# Designing a minibinder for a bacterial GNAT family N-acetyltransferase

Target sequence: MVENFQSLSAFERDMAEHGYEYWFVMADGEDGQPQVVGYTGGHEEPETNRFFISKIYLLAQHRGRGFARQVVEFYDRLCRERGLGAMYLTVNKHNELGVRAYKGTGFAVIDAVETDIGEGFIMDDYVMERPAGLRA

Starting binder: MKIIEFKLKPEVVDGKVVFSLIGYYVKDDGIYKLEFEIEFDKYPPENLEEYLEQVLKDFTEIVNEELKEN

All structures and binding effects here are computed predictions, not experimental measurements.

## 1. Mutant I3F+E5K+V17P+Y43L

Q: Binder I3 lies against target W23, V25 and F74, and binder E5 against target W23, near the like-charged E21. Binder V17 touches target L8, and binder Y43 meets target M1 and N4. How do these swaps fare?

A: Predicted binding is about the same, so the starting design remains the incumbent. F3 adds target V71, and K5 forms a salt bridge with target E21 but sits near the positive R82. P17 loses steady contact, and L43 keeps only target N4. Gains and losses may cancel.

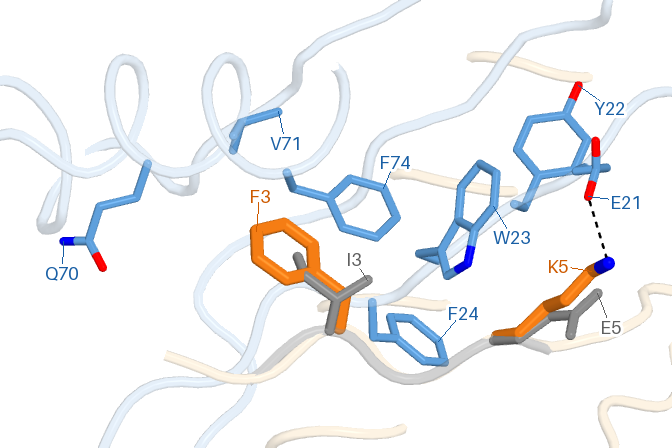
I3F and E5K near target E21, W23 and F74, with old side chains gray, new ones orange and target residues blue. The close-ups each come from a single predicted structure, whose polar contacts are dashed; the text goes by what most predictions agree on, which may be fewer bonds.

## 2. Mutant V12F+K57S

Q: Binder V12 rests on target F5 and L8, and binder K57 on target Y57. What follows from enlarging one and shortening the other?

A: The calculation shows no clear preference, and the incumbent stays. F12 keeps the same partners, S57 no longer holds the target, and binder L67 picks up target P34. Extra bulk at position 12 finds nothing new to touch.

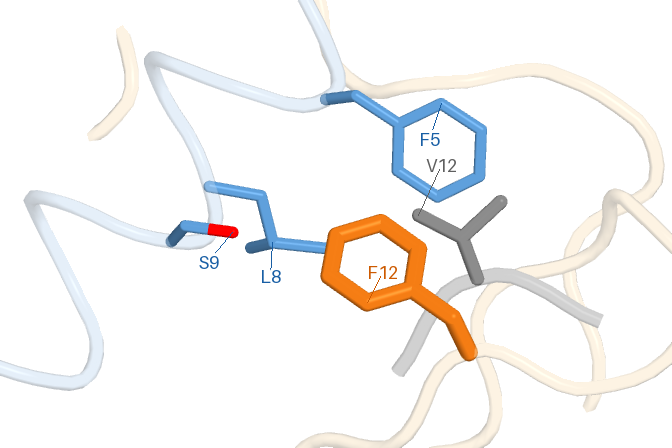
V12F beside target F5, L8 and S9.

## 3. Mutant E5F+K9F+Y43H+L56R

Q: Binder E5 touches target W23, binder K9 grazes target E12, binder Y43 meets target M1 and N4, and binder L56 leans on target Y39. Is this mutant favored?

A: It is disfavored by the calculation and dropped. The model cannot place it reliably, so its contacts are unknown. Putting a charge at the hydrophobic position 56 may be costly, but no swap is tested alone.

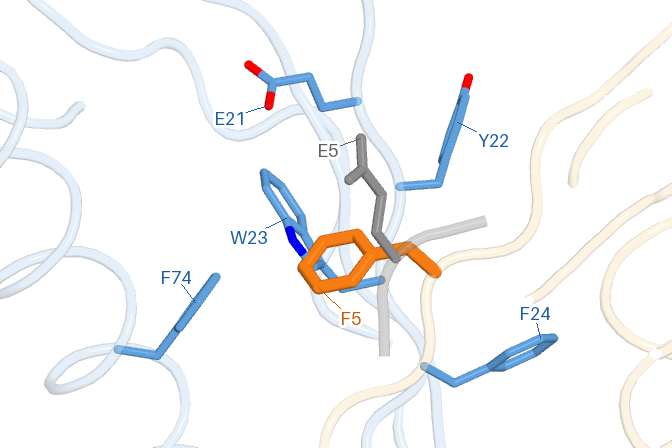
E5F, laid onto the earlier design's pose, near target E21, W23 and F74.

## 4. Mutant M1T+K27I+Y43I+T60Y

Q: Binder M1 contacts target V25 and Q70, while binder K27 has no lasting partner. Binder Y43 touches target M1 and N4, and helical binder T60 sits against target V36 and L59. What happens?

A: Predicted binding is weaker, and the incumbent stands. No dependable bound arrangement emerges. A tyrosine might crowd the space that T60 fills, though the other swaps could matter as much.

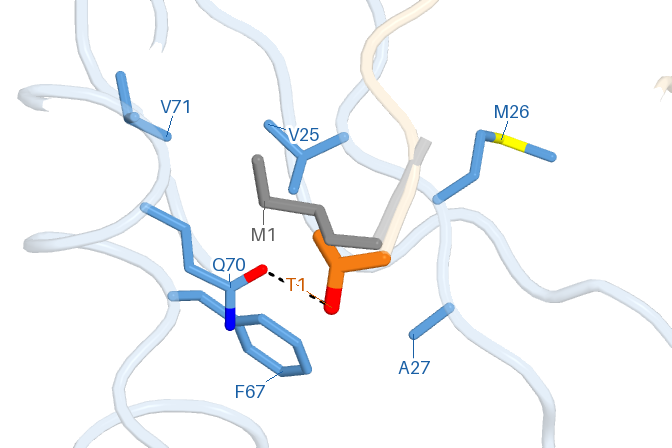
M1T near target V25, F67 and Q70.

## 5. Mutant Y43F+L52F

Q: Binder Y43 lies on target M1 and N4, and binder L52 on target F11. What do phenylalanines do here?

A: They leave predicted binding roughly level and are not kept. F52 reaches target M15 as well as F11, and binder L56 gains target Y22. However, F43 has no steady contact and binder P10 loses target F11, so the packing seems redistributed more than improved.

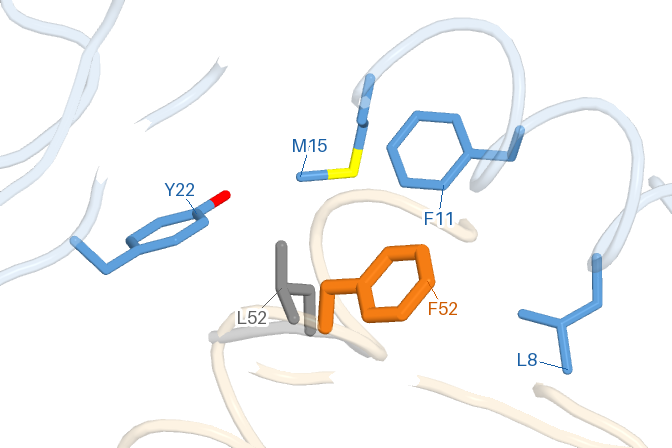
L52F among target L8, F11, M15 and Y22.

## 6. Mutant L8F

Q: Binder L8, on the second strand, only brushes target M15. How does a larger, aromatic side chain fare?

A: The calculation disfavors it, so leucine stays. This swap alone leaves the model unsure how the binder sits. The rigid ring may fit poorly at the interface or within the binder; leucine's faint contact does not explain the result.

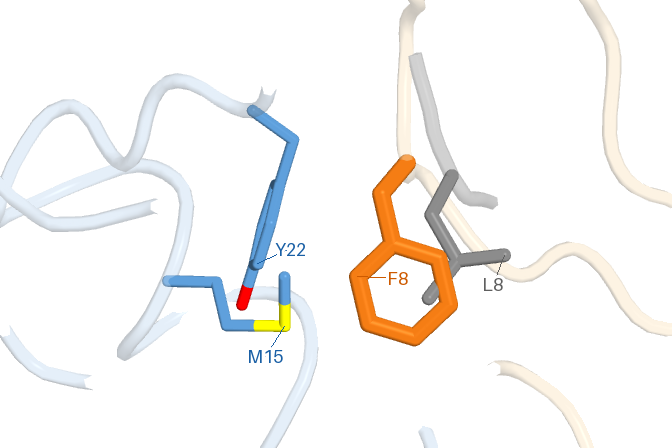
L8F near target M15 and Y22.

## 7. Mutant V17F+L56V+N64D+L67M

Q: Binder V17 touches target L8, and binder L56 touches target Y39. Binder N64 hydrogen-bonds to the backbone of target V36, while binder L67 skims target M26 and P34 through V36. What is the effect?

A: Weaker binding is predicted, with no trustworthy placement, and the mutant is set aside. Aspartate lacks asparagine's side-chain hydrogen-bond donor, and valine is shorter and less suited to a helix than leucine. Either could contribute, but neither is isolated.

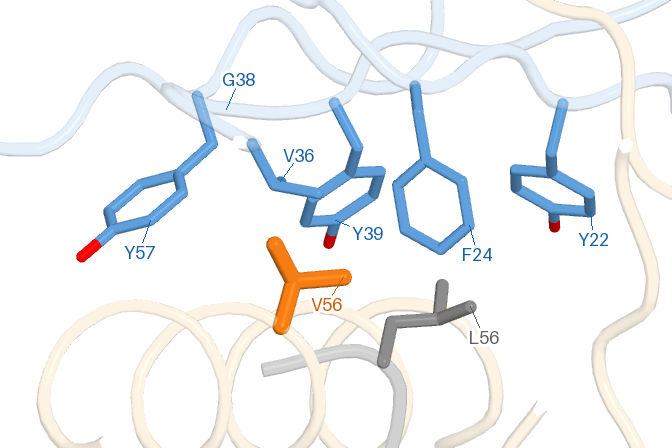
L56V near target Y22, F24, Y39 and Y57.

## 8. Mutant F6K+Y43H+E53Q+L67E

Q: Binder F6 pairs its backbone with target Y22 and nestles against Y22, W23 and F24. Binder Y43 meets target M1 and N4. Binder E53 lightly touches target Y39 and K55, as binder L67 does the target patch around P34. How does this set fare?

A: It is disfavored by the calculation, which settles on no clear complex, and the incumbent holds. Trading a ring for a charge amid aromatic target residues is a plausible cause, although the accompanying swaps prevent a firm assignment.

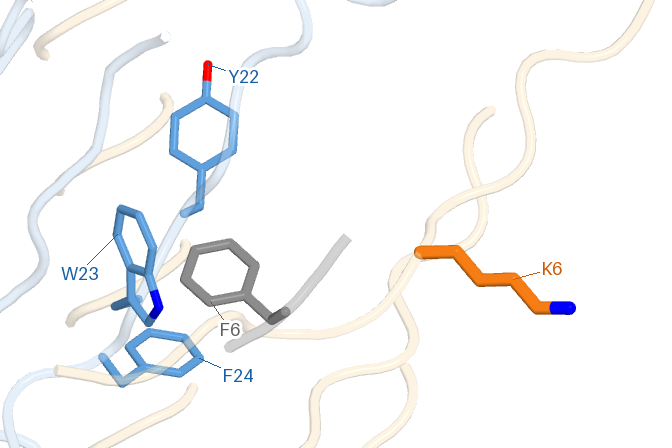
F6K, laid onto the earlier design's pose, beside target Y22, W23 and F24.

## 9. Mutant L21F+L52S

Q: Binder L21 presses on target F24, and binder L52 on target F11. What if the first grows and the second becomes small and polar?

A: Predicted binding weakens, and neither swap is kept. The binder's position becomes uncertain. Since phenylalanine at 52 is tolerated in mutant 5, serine may supply too little hydrophobic surface, though crowding by F21 is also possible.

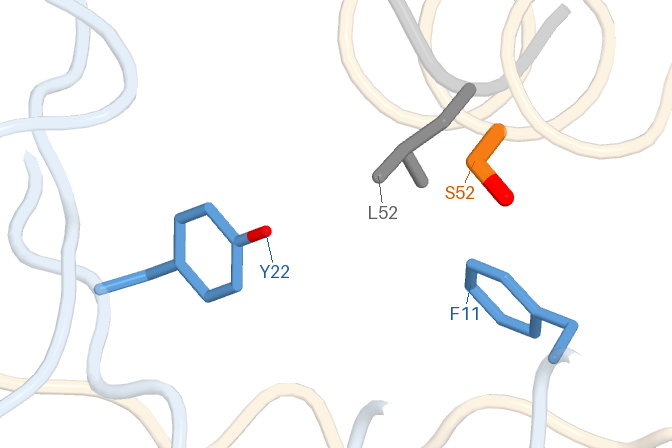
L52S near target F11 and Y22.

## 10. Mutant E53D

Q: Binder E53, on the helix, makes only glancing contact with target Y39 and K55. Does shortening the acid matter?

A: Predicted binding is stronger, and this mutant becomes the incumbent. D53 forms a salt bridge with target K55, as does binder E49. Binder K27 also gains target P34, and binder L56 gains target Y22. The shorter side chain probably positions its charge better against the lysine.

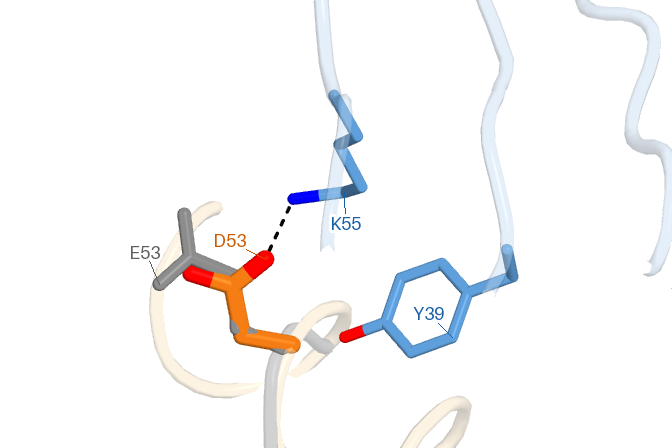
E53D beside target Y39 and K55.

## 11. Mutant L8V+L34Q+L48P+E49F

Q: In the incumbent, binder L8, L34 and L48 touch target Y22, F24 and F11, respectively, and binder E49 pairs with target K55. What do these swaps bring?

A: The calculation disfavors them, so none carries forward. V8 and P48 keep their partners, and F49 meets target F11, M15 and Y20, but its salt bridge is gone. Binder Q34 and L21 lose target F24, though binder F59 gains it. The new packing apparently cannot repay the losses, and proline may strain the helix.

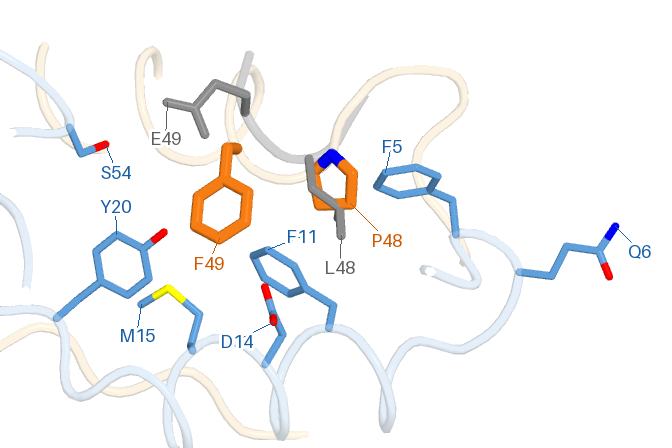
E49F and L48P near target F11, M15 and Y20.

## 12. Mutant I3L+E46K+T60A+L67M

Q: Binder I3 contacts target W23, V25 and F74, and binder E46 has no regular partner. Binder T60 sits on target V36 and L59, and binder L67 on target P34 and Q35. What results?

A: The mutant is predicted to bind more weakly, and the incumbent remains. L3 loses target V25, A60 merely grazes target F24 and V36, and K46 brushes target N4. M67 exchanges target Q35 for M26. Thinner packing at position 60 is one likely contributor.

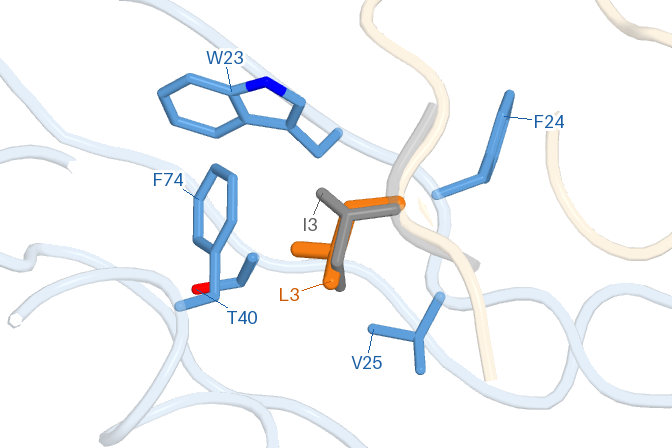
I3L near target W23, V25 and F74.

## 13. Mutant M1F

Q: Binder M1 now lies against target V25, F67 and Q70. How does a ring compare?

A: Predicted binding is essentially unchanged, so methionine stays. F1 touches the same residues, suggesting that either hydrophobic side chain covers this patch adequately.

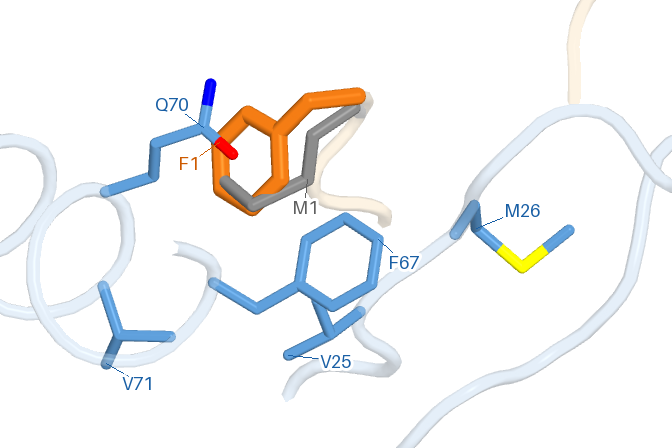
M1F beside target V25, F67 and Q70.

## 14. Mutant E5R+Y51L

Q: Binder E5 still rests on target W23 near the acidic E21, while binder Y51 makes no persistent target contact. How does this pair fare?

A: It is favored by the calculation and becomes the incumbent. R5 keeps target W23 and forms a salt bridge with E21, despite the nearby target R82. L51 stays off the target, and binder L56 loses target Y22. Replacing repulsion with attraction plausibly helps. Yet lysine makes the same bridge in mutant 1 without a net gain, and Y51L could act through the binder's fold.

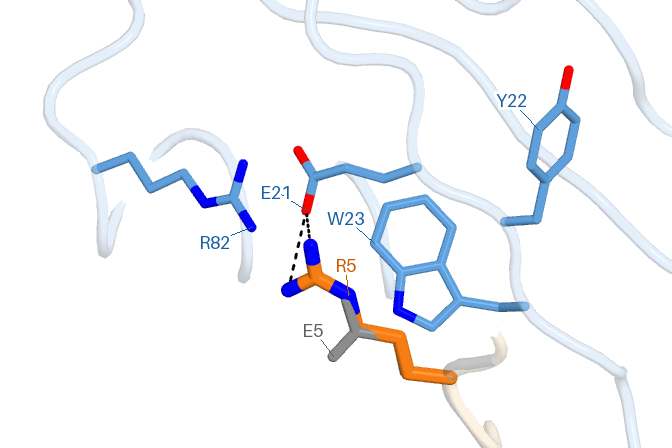
E5R among target E21, W23 and R82.

## 15. Mutant K57Q

Q: Binder K57 lies along target Y39 and Y57. What does removing its charge do?

A: The calculation finds little difference, and lysine is retained. Q57 touches both tyrosines, and binder L56 regains target Y22. The positive charge appears dispensable here.

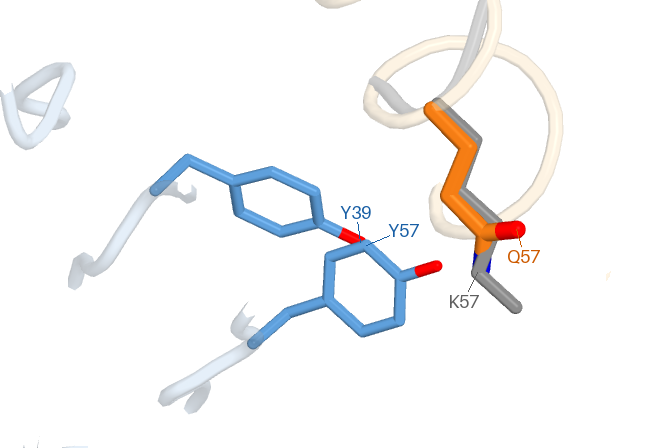
K57Q beside target Y39 and Y57.

## 16. Mutant K2Q+V17P+F40L+L48D

Q: Binder K2 pairs its backbone with target M26, and binder V17 touches target F5 and L8. Binder F40 has no stable partner, while binder L48 covers target S7, L8 and F11. What is the outcome?

A: Stronger binding is predicted, and all these swaps carry forward. Q2 preserves the backbone pairing, and P17 keeps target F5. L40 settles against target N4 and L8, its backbone hydrogen-bonding to N4, while D48 hydrogen-bonds to target S7. Binder P10 and F19 gain target L8 and F11, respectively, though binder I3 loses target V25. The target's first helix seems better held, but no single swap can be credited.

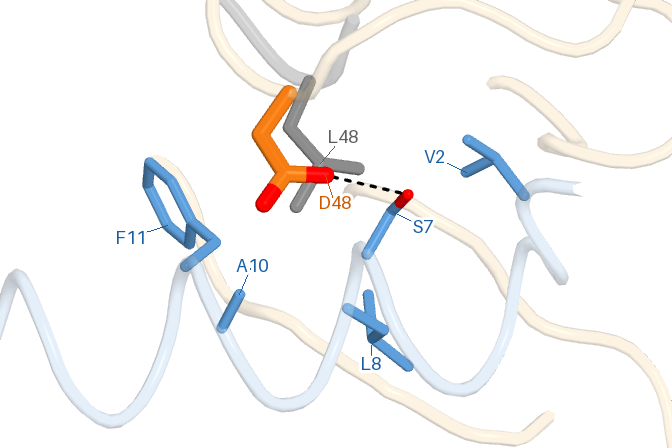
L48D near target S7, L8 and F11.

## What this target wants from a binder

The best design is mutant 16, which carries K2Q+E5R+V17P+F40L+L48D+Y51L+E53D. Its predicted binding is far stronger than the starting design's, and its interface is modelled with confidence.

Final binder: MQIIRFKLKPEVVDGKPVFSLIGYYVKDDGIYKLEFEIELDKYPPENDEELLDQVLKDFTEIVNEELKEN

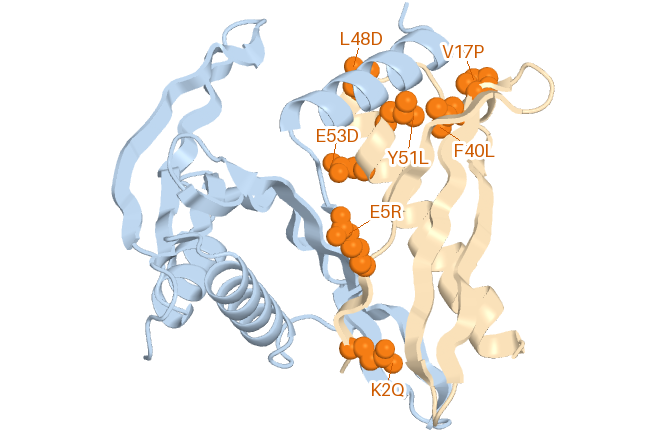
The whole final complex, with the target pale blue, the binder pale orange and side chains that differ from the start as orange spheres.

The predictions favor a binder strand whose positions 2, 4 and 6 pair with the backbone of target M26, F24 and Y22. Hydrophobic side chains at binder positions 1, 3, 4 and 6 cover that target strand and the neighboring F67 and F74. Binder L8, P10, V12, P17, F19 and L40 supply nonpolar packing around target F5, L8 and F11.

Along the binder helix, the favored designs keep hydrophobic residues at 52, 56 and 63, with T60 and N64 against target V36. Aspartate at binder position 53, facing target K55, is the only gain traced to a single swap. Arginine at 5, facing target E21, and aspartate at 48, facing target S7, appear in favored combinations.

The calculations argue against phenylalanine at binder position 8. Less conclusively, they discourage charges at 6 and 56, serine at 52, a much larger or smaller residue at 60, and loss of the amide at 64. Larger rings at 1, 12 and 52 bring no clear predicted benefit in the mutants tried.